Antibody Fv variants against a DUF3515 domain-containing protein

Target, a DUF3515 domain-containing protein from Streptosporangiales: MQVPVPSPDAATQRLCQGLRLPEKVHGQKRRDTSPDSPLTAAWGSPAIALRCGVPRPAVLRPTSELVTINGIDWFGQPADRPVTFTAVGRQAYVEVTVPPKYNPAGDVLIELGPSIKATIPAKPEGQI

Starting Fv, with each chain numbered sequentially: VH: QVQLQESGPGLVKPSETLSLTCTVSGFSISIGLWHWVRQAPGKGLEWLGVIAGEGETIYNTPFTSRLTISVDTSKNQFSLKLSSVTAADTAVYYCARGHVSYFSHWGQGTLVTVSS VL: EIVLTQSPDFQSVTPKEKVTITCRASQSTLQPVHWYQQKPDQSPKLLIKHNSELLSGIPSRFSGSGSGTDFTLTINSLEAEDAATYYCQQKYRNIFTFGQGTKLEIK

All structures and binding outcomes described here are computational predictions, not measurements.

1. Heavy-chain Glu56 forms a salt bridge with target Arg61 and both hydrogen-bonds to and rests against target Thr63, while light-chain Lys49 grazes target Glu125. With heavy-chain E56D + light-chain K49R, is predicted binding tightened or loosened? Result: Seemingly neither, so the starting design remains the baseline. Asp56 loses Thr63 but keeps the salt bridge, suggesting that charge matters more here than reach. Arg49 stays peripheral.

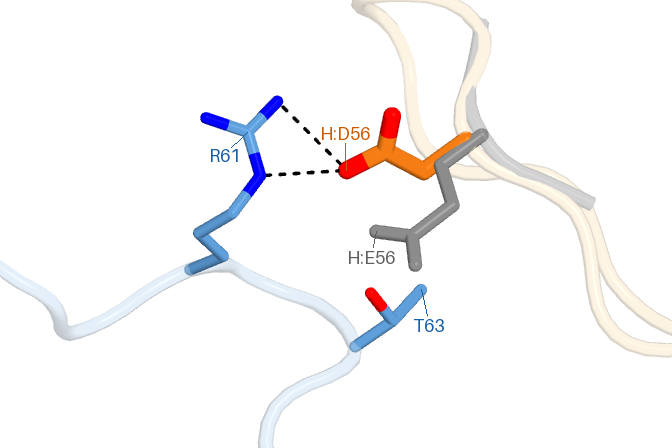
Heavy-chain E56D beside target Arg61 and Thr63, with the old side chain gray, the new one orange and target residues blue. Throughout, dashed lines are the polar contacts of just the one model drawn; the description keeps to bonds found in a majority of the models.

2. Heavy-chain Arg97 lies against target Glu125 and hydrogen-bonds to its backbone, and light-chain His50 rests on target Gly71. Is the heavy-chain R97Y + light-chain H50N candidate predicted to be a weaker or stronger partner? Result: Stronger, it appears, and it becomes the baseline. Tyr97 keeps the backbone bond, while Asn50 only brushes target Thr68 and Gly71. Heavy-chain His99 trades its contacts with target Glu125 and Gly126 for a hydrogen bond to target Asp73. That exchange may help, but neither mutation can be credited alone.

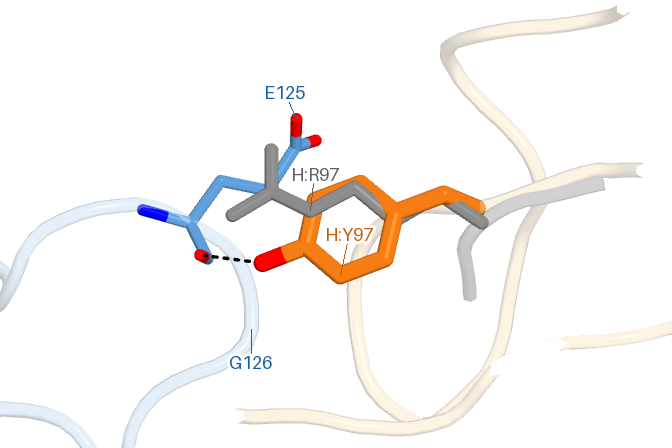
Heavy-chain R97Y with target Glu125 and Gly126.

3. Heavy-chain Ile58 packs against target Thr63. In the computational model, does I58T tighten or loosen the complex? Result: It loosens the complex, and Ile58 stays. Thr58 hardly reaches Thr63, although heavy-chain Glu56 gains packing against target Arg61. The smaller, more polar threonine probably covers this spot less well than isoleucine.

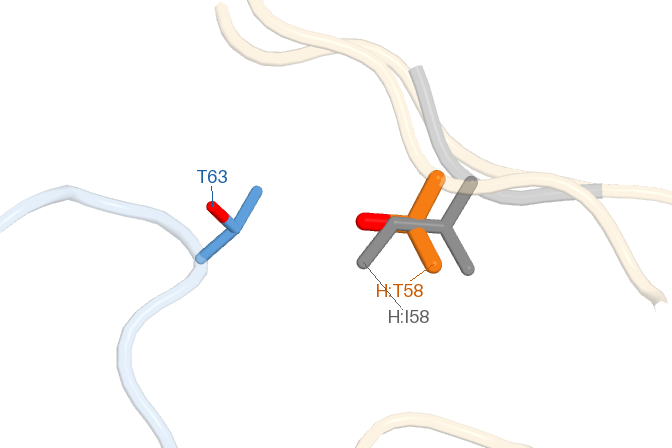
Heavy-chain I58T with target Thr63.

4. Heavy-chain Gly32 just reaches target Gly126. What is the verdict on G32A: tighter, looser or the same predicted binding? Result: Looser, so the baseline stands. Ala32 makes the same faint contact, which leaves the loss unexplained. The loop may need glycine's small size or backbone freedom.

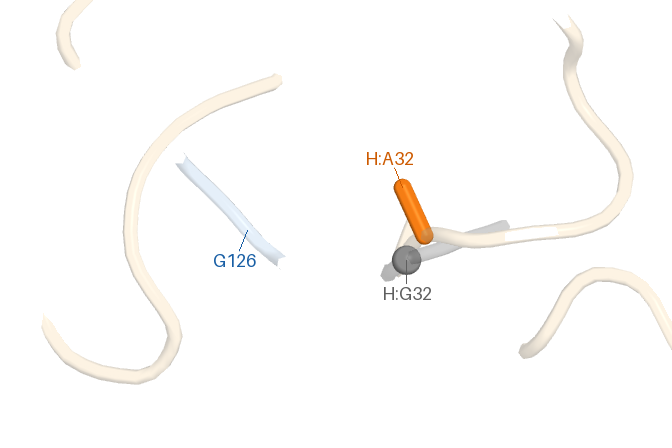
Heavy-chain G32A near target Gly126.

5. Light-chain Gln31 skims target Leu66, Val67 and Thr68, and light-chain Asn50 lightly meets target Thr68 and Gly71. Is it true or false that light-chain Q31H + N50H is predicted to bind less well than the baseline? Result: True, and both are dropped. His31 settles against Val67 and His50 regains Gly71, so added packing does not guarantee improvement. Undoing the earlier H50N may be the cost, though His31 could equally be responsible.

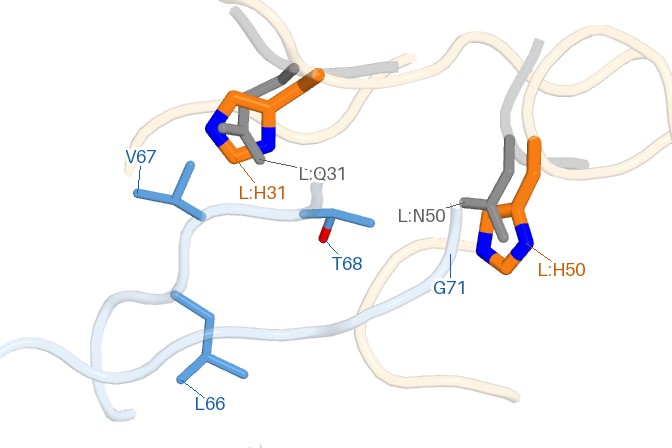
Light-chain Q31H + N50H with target Leu66, Val67, Thr68 and Gly71.

6. Heavy-chain Gly98 makes glancing contact with target Glu125 and Gly126. With G98Y, is modelled binding tightened or loosened? Result: Greatly loosened, by the look of it, and Gly98 stays. No reliable bound arrangement emerges, so there are no new contacts to inspect. A bulky ring may crowd the interface or reshape CDR-H3.

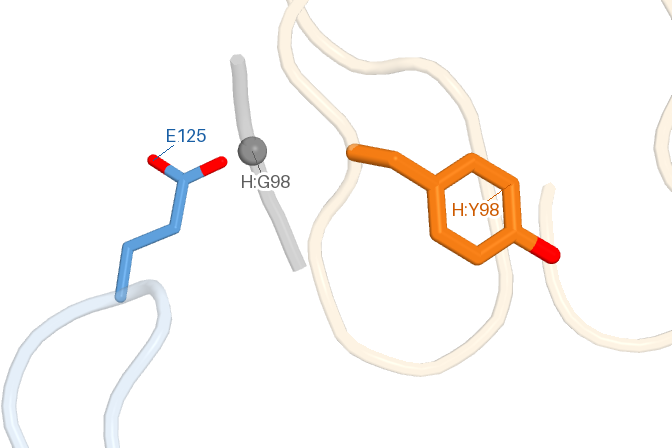
Heavy-chain G98Y near target Glu125.

7. Heavy-chain Glu56 engages target Arg61 and Thr63, while light-chain Gln31 grazes the target from Leu66 to Thr68. Is heavy-chain E56I + light-chain Q31K expected to make a weaker or stronger partner? Result: Much weaker, it appears, and neither mutation is kept. The model cannot place the antibody with confidence. Isoleucine cannot form the salt bridge, and lysine adds a positive charge, so either or both could be to blame.

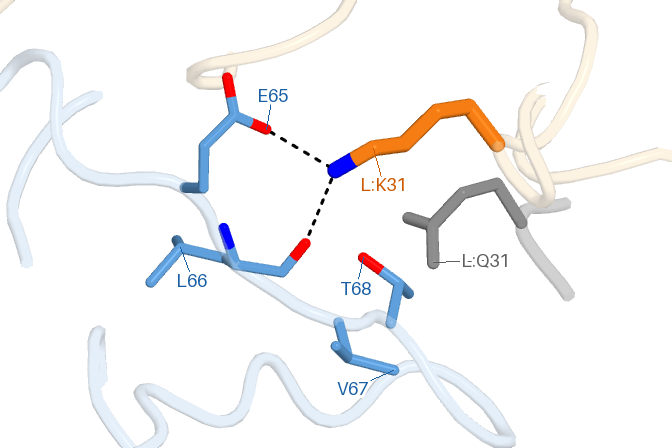
Light-chain Q31K with target Glu65, Leu66, Val67 and Thr68.

8. Heavy-chain Ile31 leans on target Gln127, and heavy-chain Glu56 contacts target Arg61 and Thr63. In the model, does heavy-chain I31Y + E56D tighten or loosen the complex? Result: Neither to any clear degree, so the baseline holds. Tyr31 also leans on Gln127, and Asp56 again keeps only the salt bridge. Each replacement seems to preserve its position's main job.

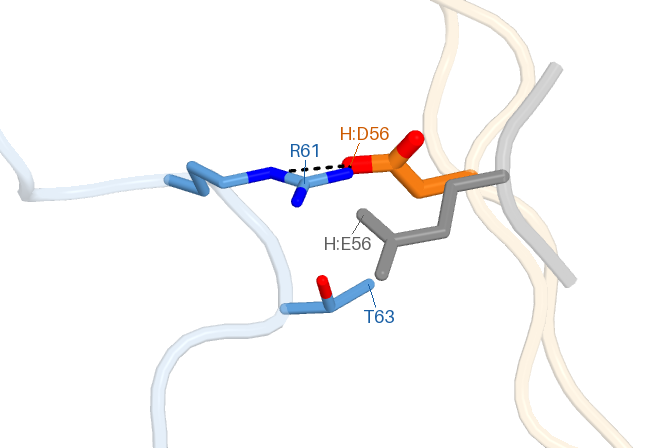
Heavy-chain E56D with target Arg61 and Thr63.

9. Light-chain Ser52 has no consistent contact with the target. What is the verdict on S52N: tighter, looser or the same computed binding? Result: About the same, and Ser52 is retained. Asn52 does not engage the target either, which probably explains why this polar swap matters little.

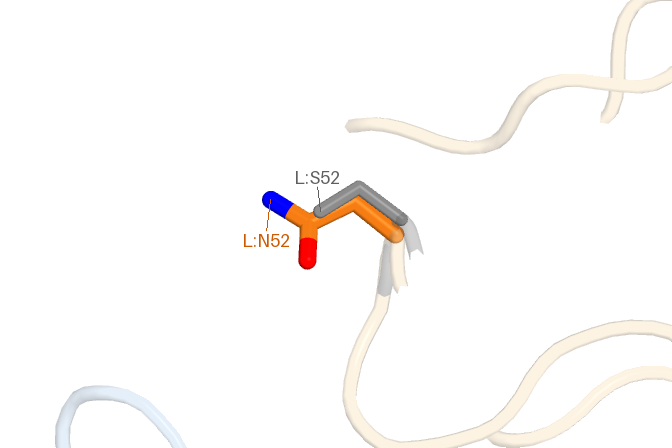
Light-chain S52N, with no target residue close enough to draw.

10. Heavy-chain Ser104 hydrogen-bonds to target Glu125. Is it true or false that S104T is predicted to bind less well than the baseline? Result: False; it does about as well, and the baseline is unchanged. Thr104 packs against Glu125 in place of the hydrogen bond. Its extra methyl group may make up for the lost polar contact.

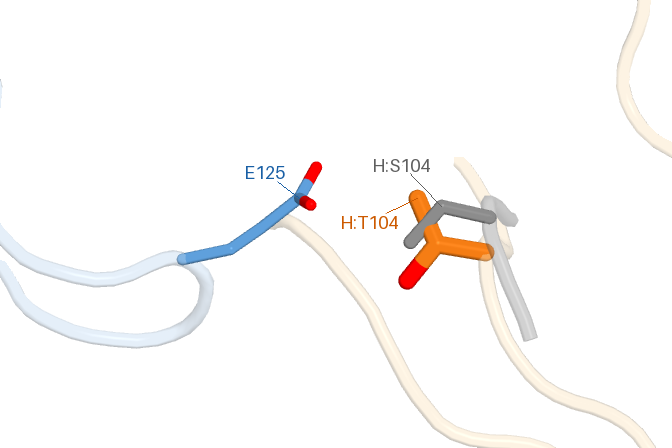
Heavy-chain S104T beside target Glu125.

11. Light-chain Gln31 brushes the target from Leu66 to Thr68, and light-chain Arg93 just reaches target Glu65. With light-chain Q31L + R93N, is predicted binding tightened or loosened? Result: Loosened, by the look of it, so both are set aside. Leu31 rests on Val67, and Asn93 hydrogen-bonds to Glu65 through its own backbone. Losing a positive charge near Glu65 may outweigh these gains, but the two effects cannot be separated.

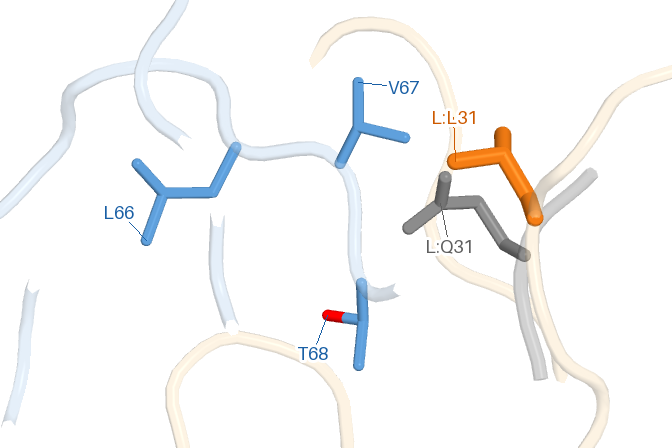
Light-chain Q31L with target Leu66, Val67 and Thr68.

12. Light-chain Asn50 skims target Thr68 and Gly71, while light-chain Asn94 hydrogen-bonds to the backbone of target Thr63. Is the light-chain N50I + N94Q candidate a weaker or stronger partner in the model? Result: Weaker, it appears, and both asparagines stay. Ile50 retains only a faint contact with Thr68. Gln94 keeps the Thr63 bond and adds one from its own backbone to target Glu65. These contacts do not readily explain the decline.

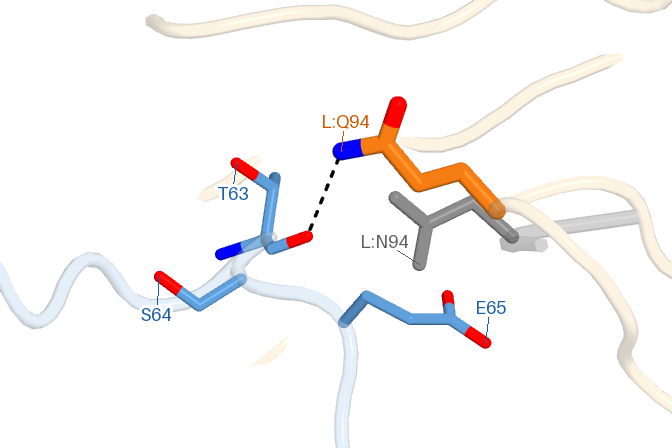
Light-chain N94Q with target Thr63, Ser64 and Glu65.

13. Heavy-chain His105 grazes target Glu125, and light-chain Gln31 lightly meets the target from Leu66 to Thr68. In the model, does heavy-chain H105E + light-chain Q31Y tighten or loosen the complex? Result: It loosens the complex severely, and the candidate is dropped. No trustworthy binding geometry is found. Repulsion between Glu105 and target Glu125 is one plausible cause, and crowding by the tyrosine is another.

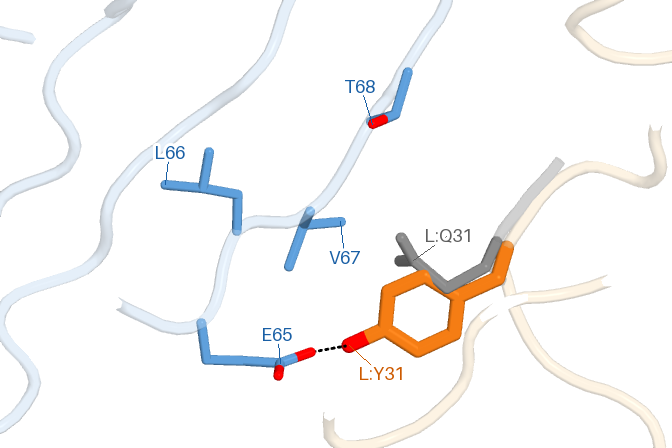
Light-chain Q31Y with target Glu65, Leu66, Val67 and Thr68.

14. Heavy-chain Glu54 sits against target Pro62. What is the verdict on E54I: tighter, looser or the same predicted binding? Result: Much the same, and Glu54 remains. Ile54 also sits against the proline ring, suggesting that this contact relies on side-chain carbons more than on charge.

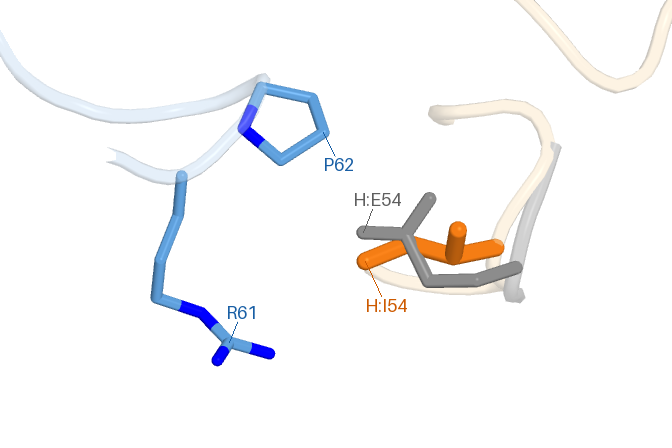
Heavy-chain E54I beside target Arg61 and Pro62.

15. Light-chain Gln31 has only marginal contact with target Leu66, Val67 and Thr68. Is it true or false that Q31E is predicted to bind less well than the baseline? Result: False; predicted binding improves, making this the new baseline. Glu31 packs against Val67 and hydrogen-bonds to the Thr68 backbone. Elsewhere in the light chain, Lys91 gains a hydrogen bond to the Leu66 backbone, Arg93 forms a salt bridge with target Glu65, and Asn94 packs against that same glutamate. The new carboxylate, a good hydrogen-bond acceptor, may anchor CDR-L1 and help seat neighbouring CDR-L3.

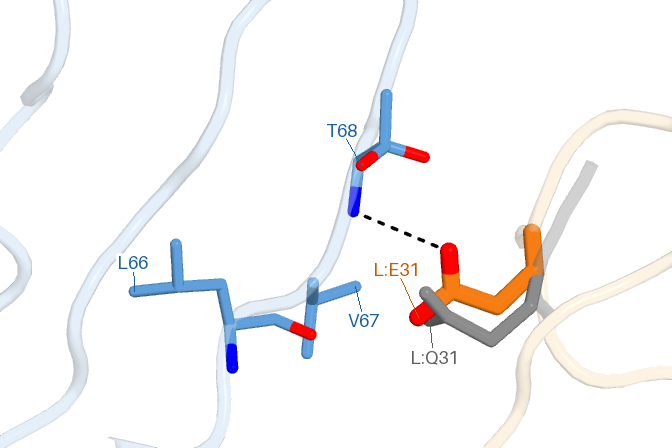
Light-chain Q31E with target Leu66, Val67 and Thr68.

16. Heavy-chain Gly32 brushes target Gly126, and heavy-chain Gly98 skims target Glu125 and Gly126. With heavy-chain G32S + G98S, is computed binding tightened or loosened? Result: Sharply loosened, by the look of it, so both glycines stay. Ser32 presses against Gly126 and hydrogen-bonds to its backbone, while Ser98 scarcely reaches it. Heavy-chain His99 loses target Asp73 and returns to Glu125 and Gly126, reversing the exchange in candidate 2. As with G32A and G98Y, added side chains may disturb a loop shape that glycine allows.

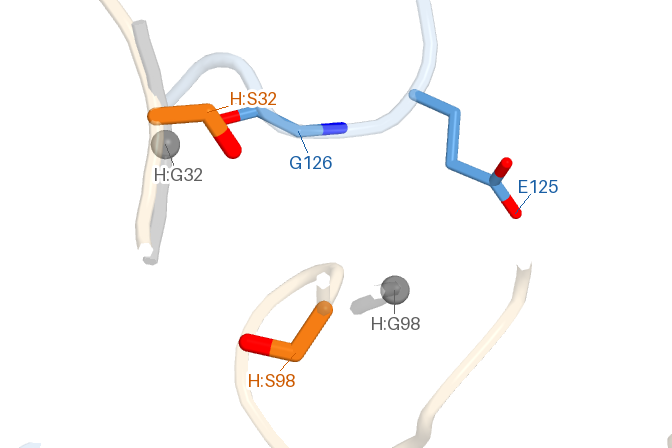
Heavy-chain G32S + G98S with target Glu125 and Gly126.

The best design is candidate 15, which carries heavy-chain R97Y and light-chain Q31E + H50N. It is predicted to bind far better than the start, with a confidently modelled interface.

Final sequence: VH: QVQLQESGPGLVKPSETLSLTCTVSGFSISIGLWHWVRQAPGKGLEWLGVIAGEGETIYNTPFTSRLTISVDTSKNQFSLKLSSVTAADTAVYYCAYGHVSYFSHWGQGTLVTVSS VL: EIVLTQSPDFQSVTPKEKVTITCRASQSTLEPVHWYQQKPDQSPKLLIKNNSELLSGIPSRFSGSGSGTDFTLTINSLEAEDAATYYCQQKYRNIFTFGQGTKLEIK

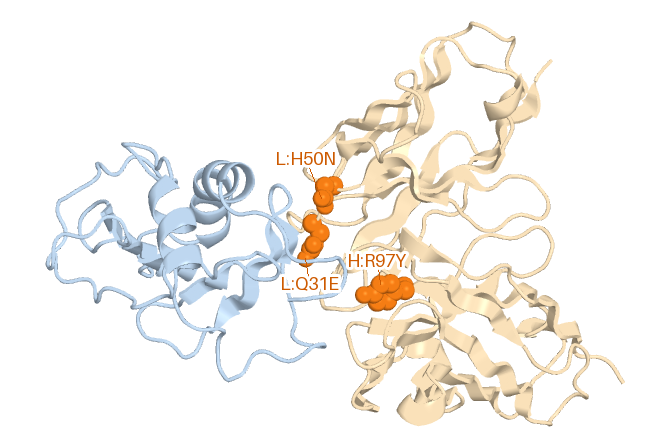
The final complex, with the target pale blue, the binder pale orange and side chains that differ from the start as orange spheres.

What does this target want from a binder? Along the target stretch from Glu65 to Ile69, the predictions favor polar contacts supported by packing. Light-chain Glu31 and Lys91 bond to the target backbone, light-chain Arg93 offers Glu65 a positive charge, and light-chain Leu30 and Pro32 cover Ile69 and Thr68. Light-chain Asn94 bonds to the backbone of target Thr63, and light-chain Glu53 pairs with target Lys117.

From target Arg61 to Thr63, they favor an acid of either length at heavy-chain position 56 and hydrophobic isoleucine at 58, with heavy-chain Leu33 and Ala52 against target Pro62. In the heavy-chain CDR-H3, the preferred arrangement has Tyr97 and Ser104 hydrogen-bonding to target Glu125, His99 bonding to target Asp73, and Val100 covering target Leu66.

The predictions argue against replacing heavy-chain Gly32 or Gly98, or swapping heavy-chain Ile58 for threonine. Paired mutations suggest, less certainly, avoiding loss of the heavy-chain acid at 56, a new acid at heavy-chain 105, replacement of light-chain Asn50 or Arg93, and basic, aromatic or hydrophobic residues at light-chain 31.